Nanobody mutations against a Rieske domain-containing protein from Agrilactobacillus

Target, a Rieske domain-containing protein from Agrilactobacillus: MADIPLKMGLEVQNGAQSMAIFKLSDTEVYAIGNICPHRQGPLADGMVTGKAVICPLHSWQISLLNGEPLLENAGKAGVPTYETIIEAGKLYVMVD
Starting nanobody: EVQLVESGGGLVQAGGSLRLSCVASGITLSGNQVAWYRQPPGNERDWVATIYLSLEIYADSVKGRFTVSRDNAKNTLYLQMNSLEPEDTATYYCWDENNRIWGQGTLVTVSS

The two are predicted to dock like this:
């Protein structure tokens, strides 16, 4: 956990799928699909604001909590989310 | 020269355990995204587990039974395989995502 950067996305592969991991604190980490639904921008490269990430291509805000677009894009397609578990200083992500 | 070399494969009975090793040379694993894949006989290569920093991710078929780890001082990635099943029979490969290189593979055969 200590070596995971704060408020900076990590891009991680689980086979052919790409995920974005965001650590907000030592006890708060989110895992979402990395591909922004608008133009496939890499969310791991986005800026974290509150509990959302701003896509680097066209500035869609995507909720880290549920993967849904926010503000004017609410109701449009989002990204998957994955459960995270923090245990003994390690981060586990539960993928299907 | 950049190499990943797997070892530790062999024949084991169902329910048994093995630990695989992947030793890297010419690169340093500690900052890289590194993974185990496996190729069952006659099938495609399937993702097994990934380790990146303190992050560990497992395929659903192996979680709770397999553990990925690394020893940065030895520049080595490990896969501890417990409660082995015949379906785990495969050639196991180490993969470095950052350098896009494969190891040669180590064969694991699980007999019933």
């Amino acid at each position: 956990m200590a070596d995971i950067p704060l408020k900076m996305g990590l891009e991680v592969q689980n086979g052919a799928q790409s995920m974005a991991i965001f650590k907000l604190s030592d006890t708060e980490v989110y895992a979402i699909g990395n591909i922004c639904p608008h133009r496939q921008g890499p969310l791991a490269d986005g800026m974290v604001t509150g509990k959302a990430v701003i896509c680097p291509l066209h500035s869609w805000q995507i909720s880290l909590l549920n993967g849904e677009p926010l503000l004017e894009n609410a109701g449009k397609a989002g990204v998957p989310t994955y459960e995270t578990i923090i245990e003994a200083g390690k981060l586990y992500v539960m993928v299907d | 020269e950049v190499q990943l070399v797997e070892s530790g494969g062999g024949l084991v009975q169902a329910g048994g355990s093995l630990r695989l090793s992947c030793v890297a040379s010419g690169i340093t694993l500690s900052g890289n995204q590194v993974a185990w894949y496996r190729q069952p006989p006659g099938n495609e290569r399937d993702w097994v587990a990934t380790i990146y920093l303190s992050l560990e991710i497992y395929a659903d078929s192996v979680k709770g039974r397999f553990t990925v780890s690394r020893d940065n001082a030895k520049n080595t990635l490990y896969l501890q395989m417990n409660s082995l099943e015949p379906e785990d029979t495969a050639t196991y490969y180490c993969w470095d995502e950052n350098n896009r290189i494969w190891g040669q593979g180590t064969l694991v055969t699980v007999s019933s």

The structures here are computed, and the effect of each mutation is inferred from how a structure prediction model rates the interface; nothing has been measured. Residues are numbered sequentially along each chain as shown, not by an antibody scheme.

The first step is T50V, in CDR2 of the binder. T50 uses its side chain to hydrogen-bond the backbone of the target's Q13, in an edge strand of the interface. Should T50V be adopted, the target is predicted to be held more tightly, so V50 is carried forward into the parent, the best design so far. V50 packs against the target's N14 instead of bonding to Q13. Elsewhere, binder Y37 gains a side-chain hydrogen bond to the backbone of G15, while Y52 stops packing on V12. A plausible reason is that the greasy valine is cheaper to bury here than a polar hydroxyl.

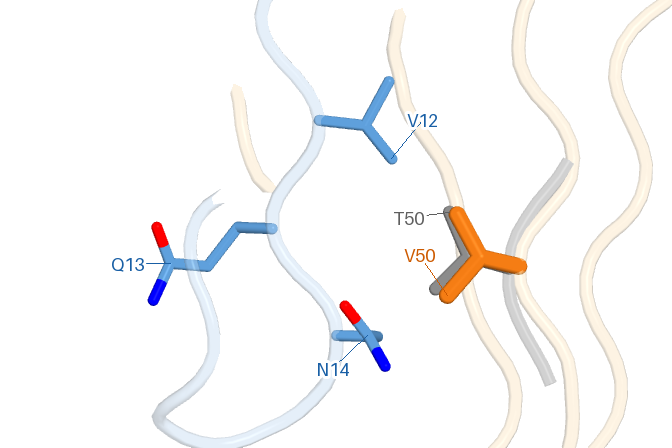
Close-up of T50V, with the old side chain in gray, the new one in orange and target residues V12, Q13 and N14 in blue. Each close-up shows one of several predicted models, with close polar atoms joined by dashes; the text goes by what most predictions agree on, which may be fewer bonds.

The next step stays at the same position with V50A, trimming the side chain that now packs on N14. In the model's evaluation, this binder is expected to bind more weakly than the parent, and V50 stays. A50 has no steady contact with the target. Binder Q33 also loses its side-chain hydrogen bond to the backbone of E11. There are gains too: I57 packs on V12, and the backbone of Y58 pairs with the backbones of V93 and V95. They do not make up the difference, probably because alanine is too small to fill the space valine occupied.

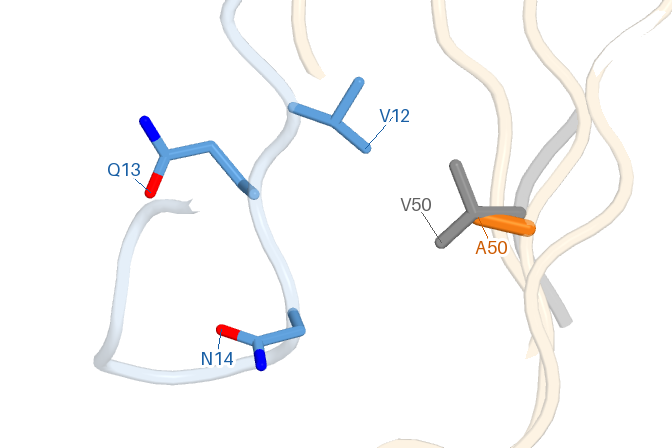
Close-up of V50A, with target residues V12, Q13 and N14.

Q33E moves to CDR1. In the parent, the Q33 side chain hydrogen-bonds the backbones of E11 and Q13 on the target and packs on V12. The model suggests that Q33E leaves affinity for the target lower than before, so the mutation is dropped. E33 packs only on L10, and the binder shifts on the target. Y37 now bonds to the backbone of Q13 rather than G15, and packs on Q13 as well; binder E44 comes to rest on G15. In exchange, W47 loses G15 and V50 loses N14. The likely problem is charge, since glutamate brings a negative group close to the target's own E11.

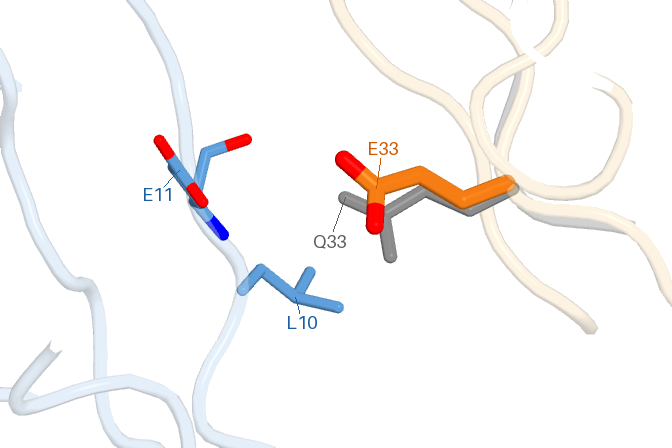
Close-up of Q33E, the old binder laid onto the new pose, with target residues L10 and E11.

S54N tests a CDR2 residue with many polar contacts. The S54 side chain hydrogen-bonds the backbone of M1 and the side chain of D3, while its backbone bonds to D3 and pairs with the backbone of L91. If S54N is tested, it is predicted to come out behind the parent, and S54 remains. N54 has no lasting contact with the target, and the whole binder is placed differently. Asparagine is polar too, so lost polarity is a poor explanation; its larger size may simply not suit the spot that serine fills.

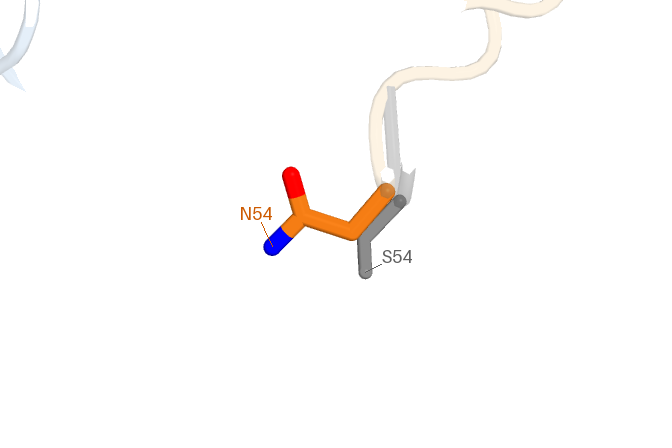
Close-up of S54N, the old binder laid onto the new pose, with no target residue close enough to be drawn.

Q33Y returns to the CDR1 glutamine, which still bonds to the backbones of E11 and Q13 and packs on V12. If the binder takes on Q33Y, its engagement with the target will likely be badly impaired, and the parent is unchanged. Y33 packs on L10 and keeps a side-chain hydrogen bond to the backbone of E11, but the link to Q13 is gone and the binder adopts a different pose. The bulk of the aromatic ring is the likely culprit, since a tyrosine takes up much more room than a glutamine.

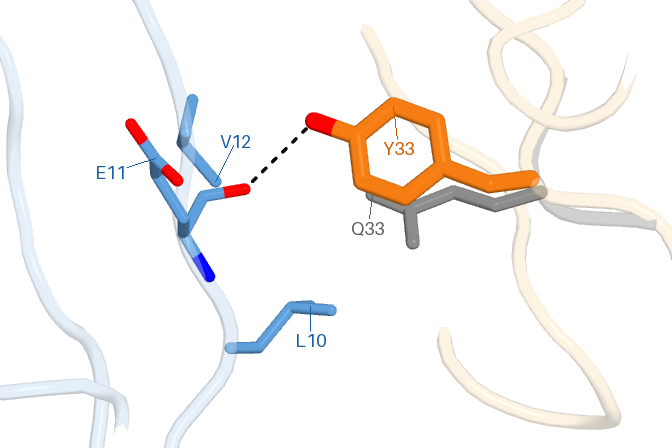
Close-up of Q33Y, the old binder laid onto the new pose, with target residues L10, E11 and V12.

Y52H swaps one ring for another in CDR2, where Y52 packs on the target's L10. Should Y52H be adopted, the target is predicted to be held about equally tightly. That is no gain, so Y52 stays in the parent. H52 still packs on L10, and the only recorded loss is the hydrogen bond from the side chain of Q33 to the backbone of E11. The result probably holds level because the contact with L10 survives the swap.

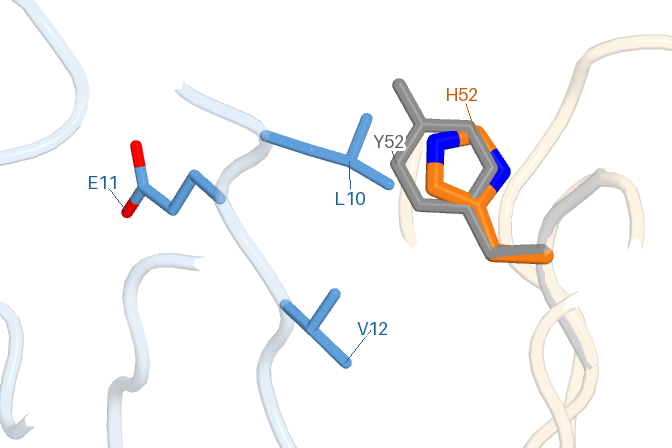
Close-up of Y52H, with target residues L10, E11 and V12.

The next step combines two CDR2 mutations, L53V and Y58F. L53 packs on D3, I4 and L10 of the target, and Y58 packs on Y92. The model expects this double mutant to bind far more weakly than the parent, and neither change is kept. V53 hardly reaches D3. F58 packs on K90 and Y92, and its backbone pairs with those of L91 and V93, but the binder as a whole sits in a different pose. The shorter side chain at 53 may matter, though this pair alone cannot show which mutation does the damage.

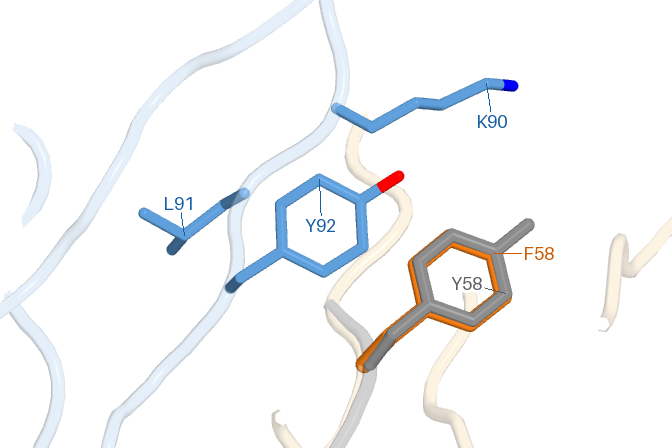
Close-up of Y58F from the L53V and Y58F pair, the old binder laid onto the new pose, with target residues K90, L91 and Y92.

L53G takes the leucine that packs on D3, I4 and L10 and removes its side chain altogether. The model suggests that L53G leaves affinity for the target much lower than before, and L53 is retained. G53 makes no steady contact, and the binder is again placed differently. Glycine has nothing to pack with and also loosens the loop's backbone, and either effect could be responsible.

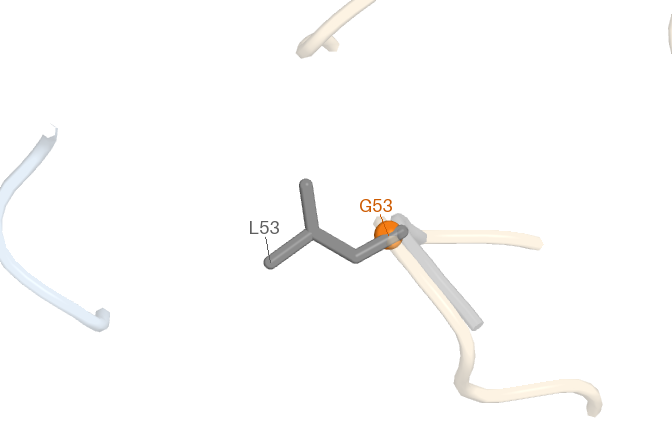
Close-up of L53G, the old binder laid onto the new pose, with no target residue close enough to be drawn.

Y52V tries a small greasy side chain where Y52 packs on L10. If Y52V is tested, it is predicted to come out about level with the parent, which therefore stays as it is. V52 still packs on L10. Binder L55 picks up packing on Y92, while Q33 loses its hydrogen bond to the backbone of E11. As with histidine, contact with L10 is kept, which suggests that an aromatic ring is not essential here.

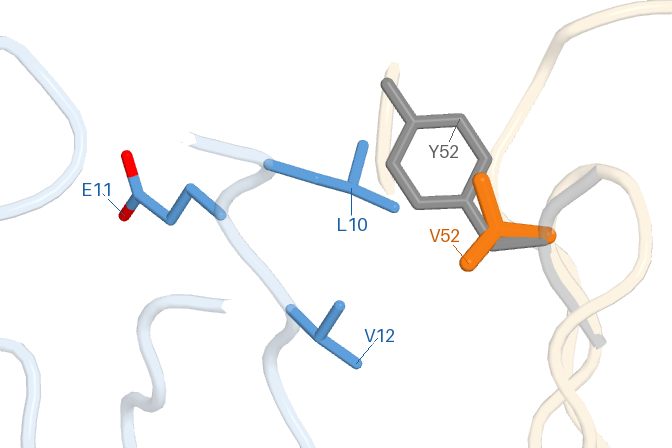
Close-up of Y52V, with target residues L10, E11 and V12.

Y58D replaces the tyrosine that packs on the target's Y92 with a short, charged residue. If the binder takes on Y58D, its engagement with the target will likely be severely impaired, and Y58 stays. The model does not settle on a trustworthy placement for this variant, so there are no new contacts to interpret. Aspartate offers a negative charge in place of a ring that could lie against Y92, which is a reasonable but unconfirmed explanation.

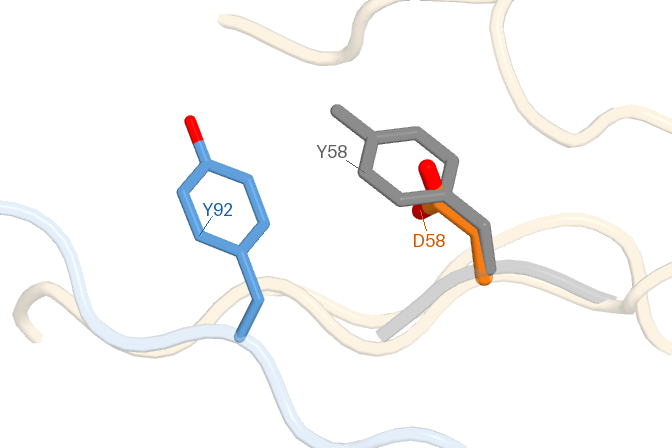
Close-up of Y58D, the variant laid onto the earlier design's pose, with target residue Y92.

V34L and L53G come together in the next step. V34, in CDR1, has no steady contact with the target; L53 has its usual packing on D3, I4 and L10. Should the pair be adopted, the target is predicted to be held much more weakly, and the parent is unchanged. Neither L34 nor G53 makes a steady contact, and the pose is different. L53G alone was already far behind, so the leucine at 34 evidently does not rescue it. What V34L does by itself cannot be read from this pair.

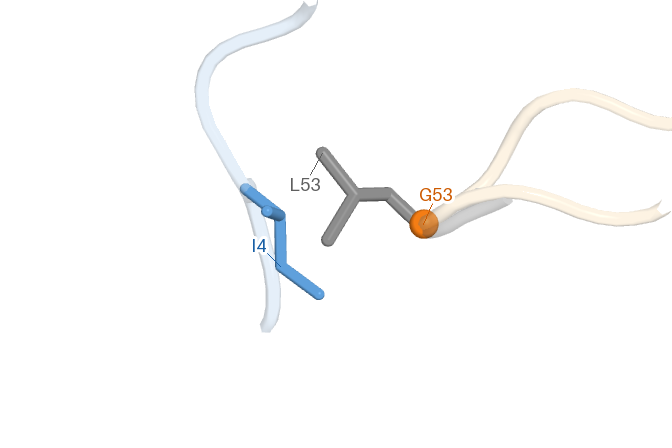
Close-up of L53G from the V34L and L53G pair, the old binder laid onto the new pose, with target residue I4.

Y52L puts a third replacement at the position that packs on L10. The model rates this binder as far weaker than the parent, and Y52 is kept. L52 makes only slight contact with L10, and the binder shifts. Q33 loses its packing on V12 and its hydrogen bond to the backbone of Q13, and Y37 loses its bond to the backbone of G15. New contacts form around the framework: the backbone of R45 pairs with that of G15, and W47 packs on V12 while its backbone bonds to N14. The weaker hold on L10 fits the result, but the contacts do not explain why leucine fails where valine, also greasy, does not.

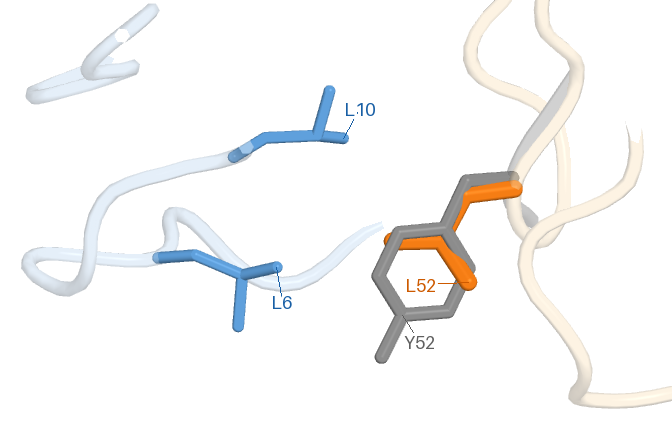
Close-up of Y52L, the old binder laid onto the new pose, with target residues L6 and L10.

A59R lengthens a CDR2 residue that has no steady contact with the target. The model suggests that A59R leaves affinity for the target higher than before, so R59 joins V50 in the parent. The R59 side chain hydrogen-bonds the backbone of D96, the last residue of the target chain. Q33 now packs on Q13, and both Y52 and I57 pack on V12. Three contacts go: the side-chain bonds from Q33 to the backbone of E11 and from Y37 to that of G15, and the packing of L53 on I4. A long, positive side chain beside an acidic chain end is a likely reason for the gain.

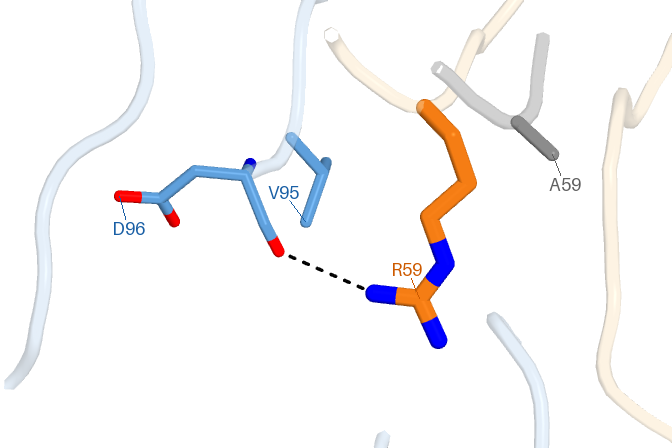
Close-up of A59R, with target residues V95 and D96.

V34L returns, this time with I57V. V34 still touches nothing steadily, while I57 in CDR2 packs on V12, M19 and V93. If this pair is tested, it is predicted to come out about level with the parent, and neither mutation is carried forward. L34 remains without contact, and V57 packs on V93 alone. Q33 regains its bond to the backbone of E11 and Y37 its bond to that of G15, while Q33 stops packing on Q13 and Y52 on V12. These gains and losses may offset one another, but the two mutations are not separated here.

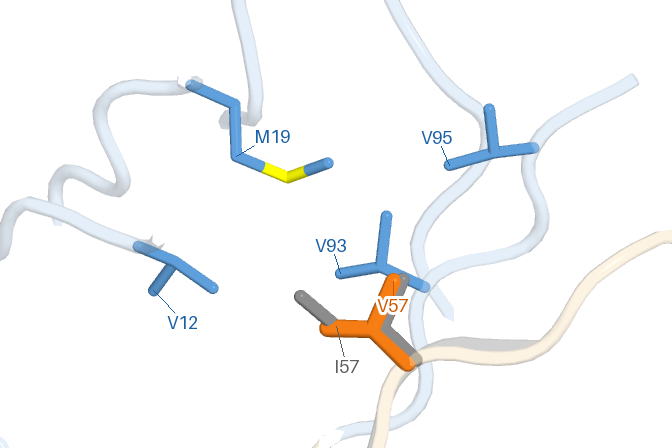
Close-up of I57V from the V34L and I57V pair, with target residues V12, M19, V93 and V95.

L53R and Y58F are made together. In the current parent, L53 packs on D3 and L10; Y58 packs on Y92 and M94, and its backbone pairs with those of V93 and V95. If the binder takes on both, its engagement with the target will likely be preserved, and the parent stays as it is. R53 gives up L10 but packs on D3 and hydrogen-bonds its backbone through the side chain. F58 keeps every contact Y58 had. A positive arginine next to acidic D3 may make up for the lost leucine packing, though the pairing leaves that open.

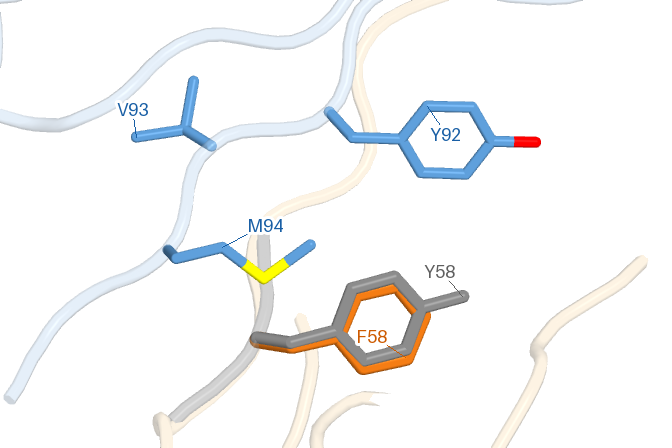
Close-up of Y58F from the L53R and Y58F pair, with target residues Y92, V93 and M94.

I57V is now tried alone, on the isoleucine that packs on V12, M19 and V93. Should I57V be adopted, the target is predicted to be held about equally tightly, so I57 stays. V57 keeps M19 and V93 but loses V12. Y37 gains a side-chain bond to the backbone of G15, while Y52 stops packing on V12 and Y58 on Y92. Valine is only slightly smaller than isoleucine and just as greasy, which probably explains the small effect.

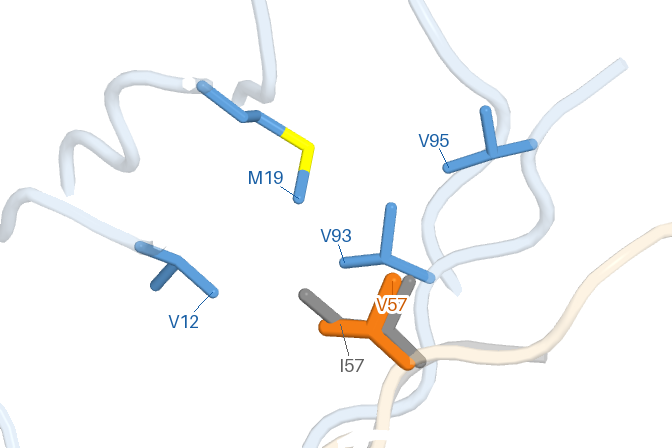
Close-up of I57V, with target residues V12, M19, V93 and V95.

L55I and E56M change two neighbors in CDR2. L55 packs on V12, I21, L91 and V93. E56 forms a salt bridge with K90, packs on Y92, and pairs its backbone with those of L91 and V93. The model expects this binder to bind more strongly than the parent, and both mutations are kept. I55 packs on I4, I21 and L91. M56 loses the salt bridge but packs on K90 and Y92 and keeps both backbone pairings; L53 no longer packs on L10. Greasy packing by methionine may be worth more than the salt bridge, but the two mutations were never tested apart.

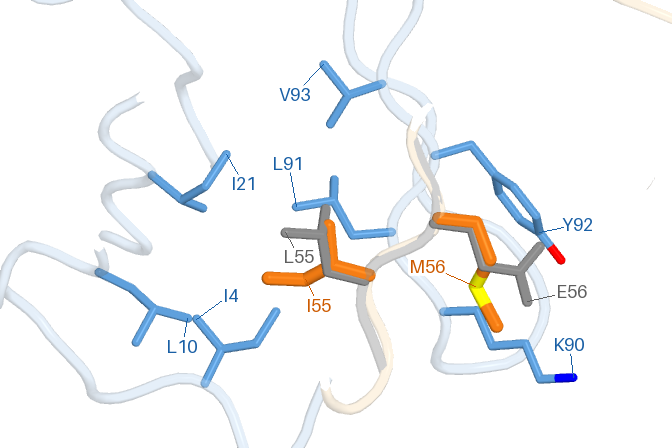
Close-up of L55I and E56M, with target residues I4, L10, I21, K90, L91, Y92 and V93.

That last binder is the best overall. It carries T50V, L55I, E56M and A59R, and is predicted to bind far better than the starting nanobody.

Final nanobody: EVQLVESGGGLVQAGGSLRLSCVASGITLSGNQVAWYRQPPGNERDWVAVIYLSIMIYRDSVKGRFTVSRDNAKNTLYLQMNSLEPEDTATYYCWDENNRIWGQGTLVTVSS

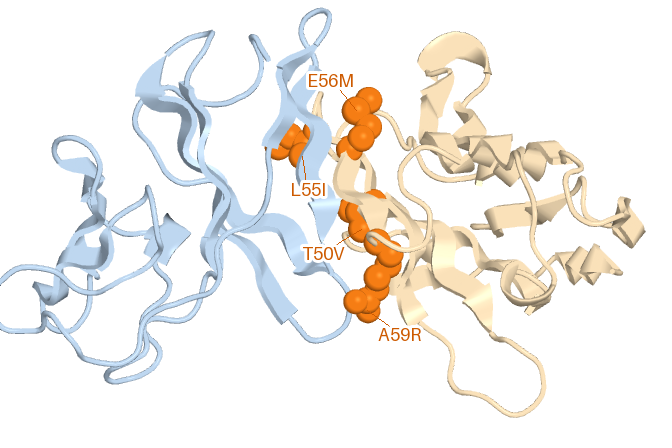
The whole final complex, with the target in pale blue, the binder in pale orange and the side chains that differ from the start as orange spheres.

What the predictions favor is a CDR2 that lies along the target's strand from K90 to V95 and reaches the neighboring strand from L10 to N14. Position 50 wants a greasy side chain of valine's size; threonine and alanine both rank lower. Position 52 needs to keep its packing on L10, which tyrosine, histidine and valine manage and leucine does not. Position 53 needs a real side chain: glycine is costly, leucine works, and arginine is tolerated alongside Y58F. S54 is best left alone, as asparagine loses its contacts with M1, D3 and L91. Position 57 accepts isoleucine or valine.

At 55 and 56, isoleucine and methionine are favored as a pair, with no way to share out the credit. Position 58 suits an aromatic residue facing Y92. Aspartate fails there, while phenylalanine has been seen only in pairs, once with a poor result and once with a neutral one. At 59, a long positive side chain that reaches D96 is favored over alanine. In CDR1, Q33 should stay, since both the negative charge of glutamate and the bulk of tyrosine are predicted to cost affinity.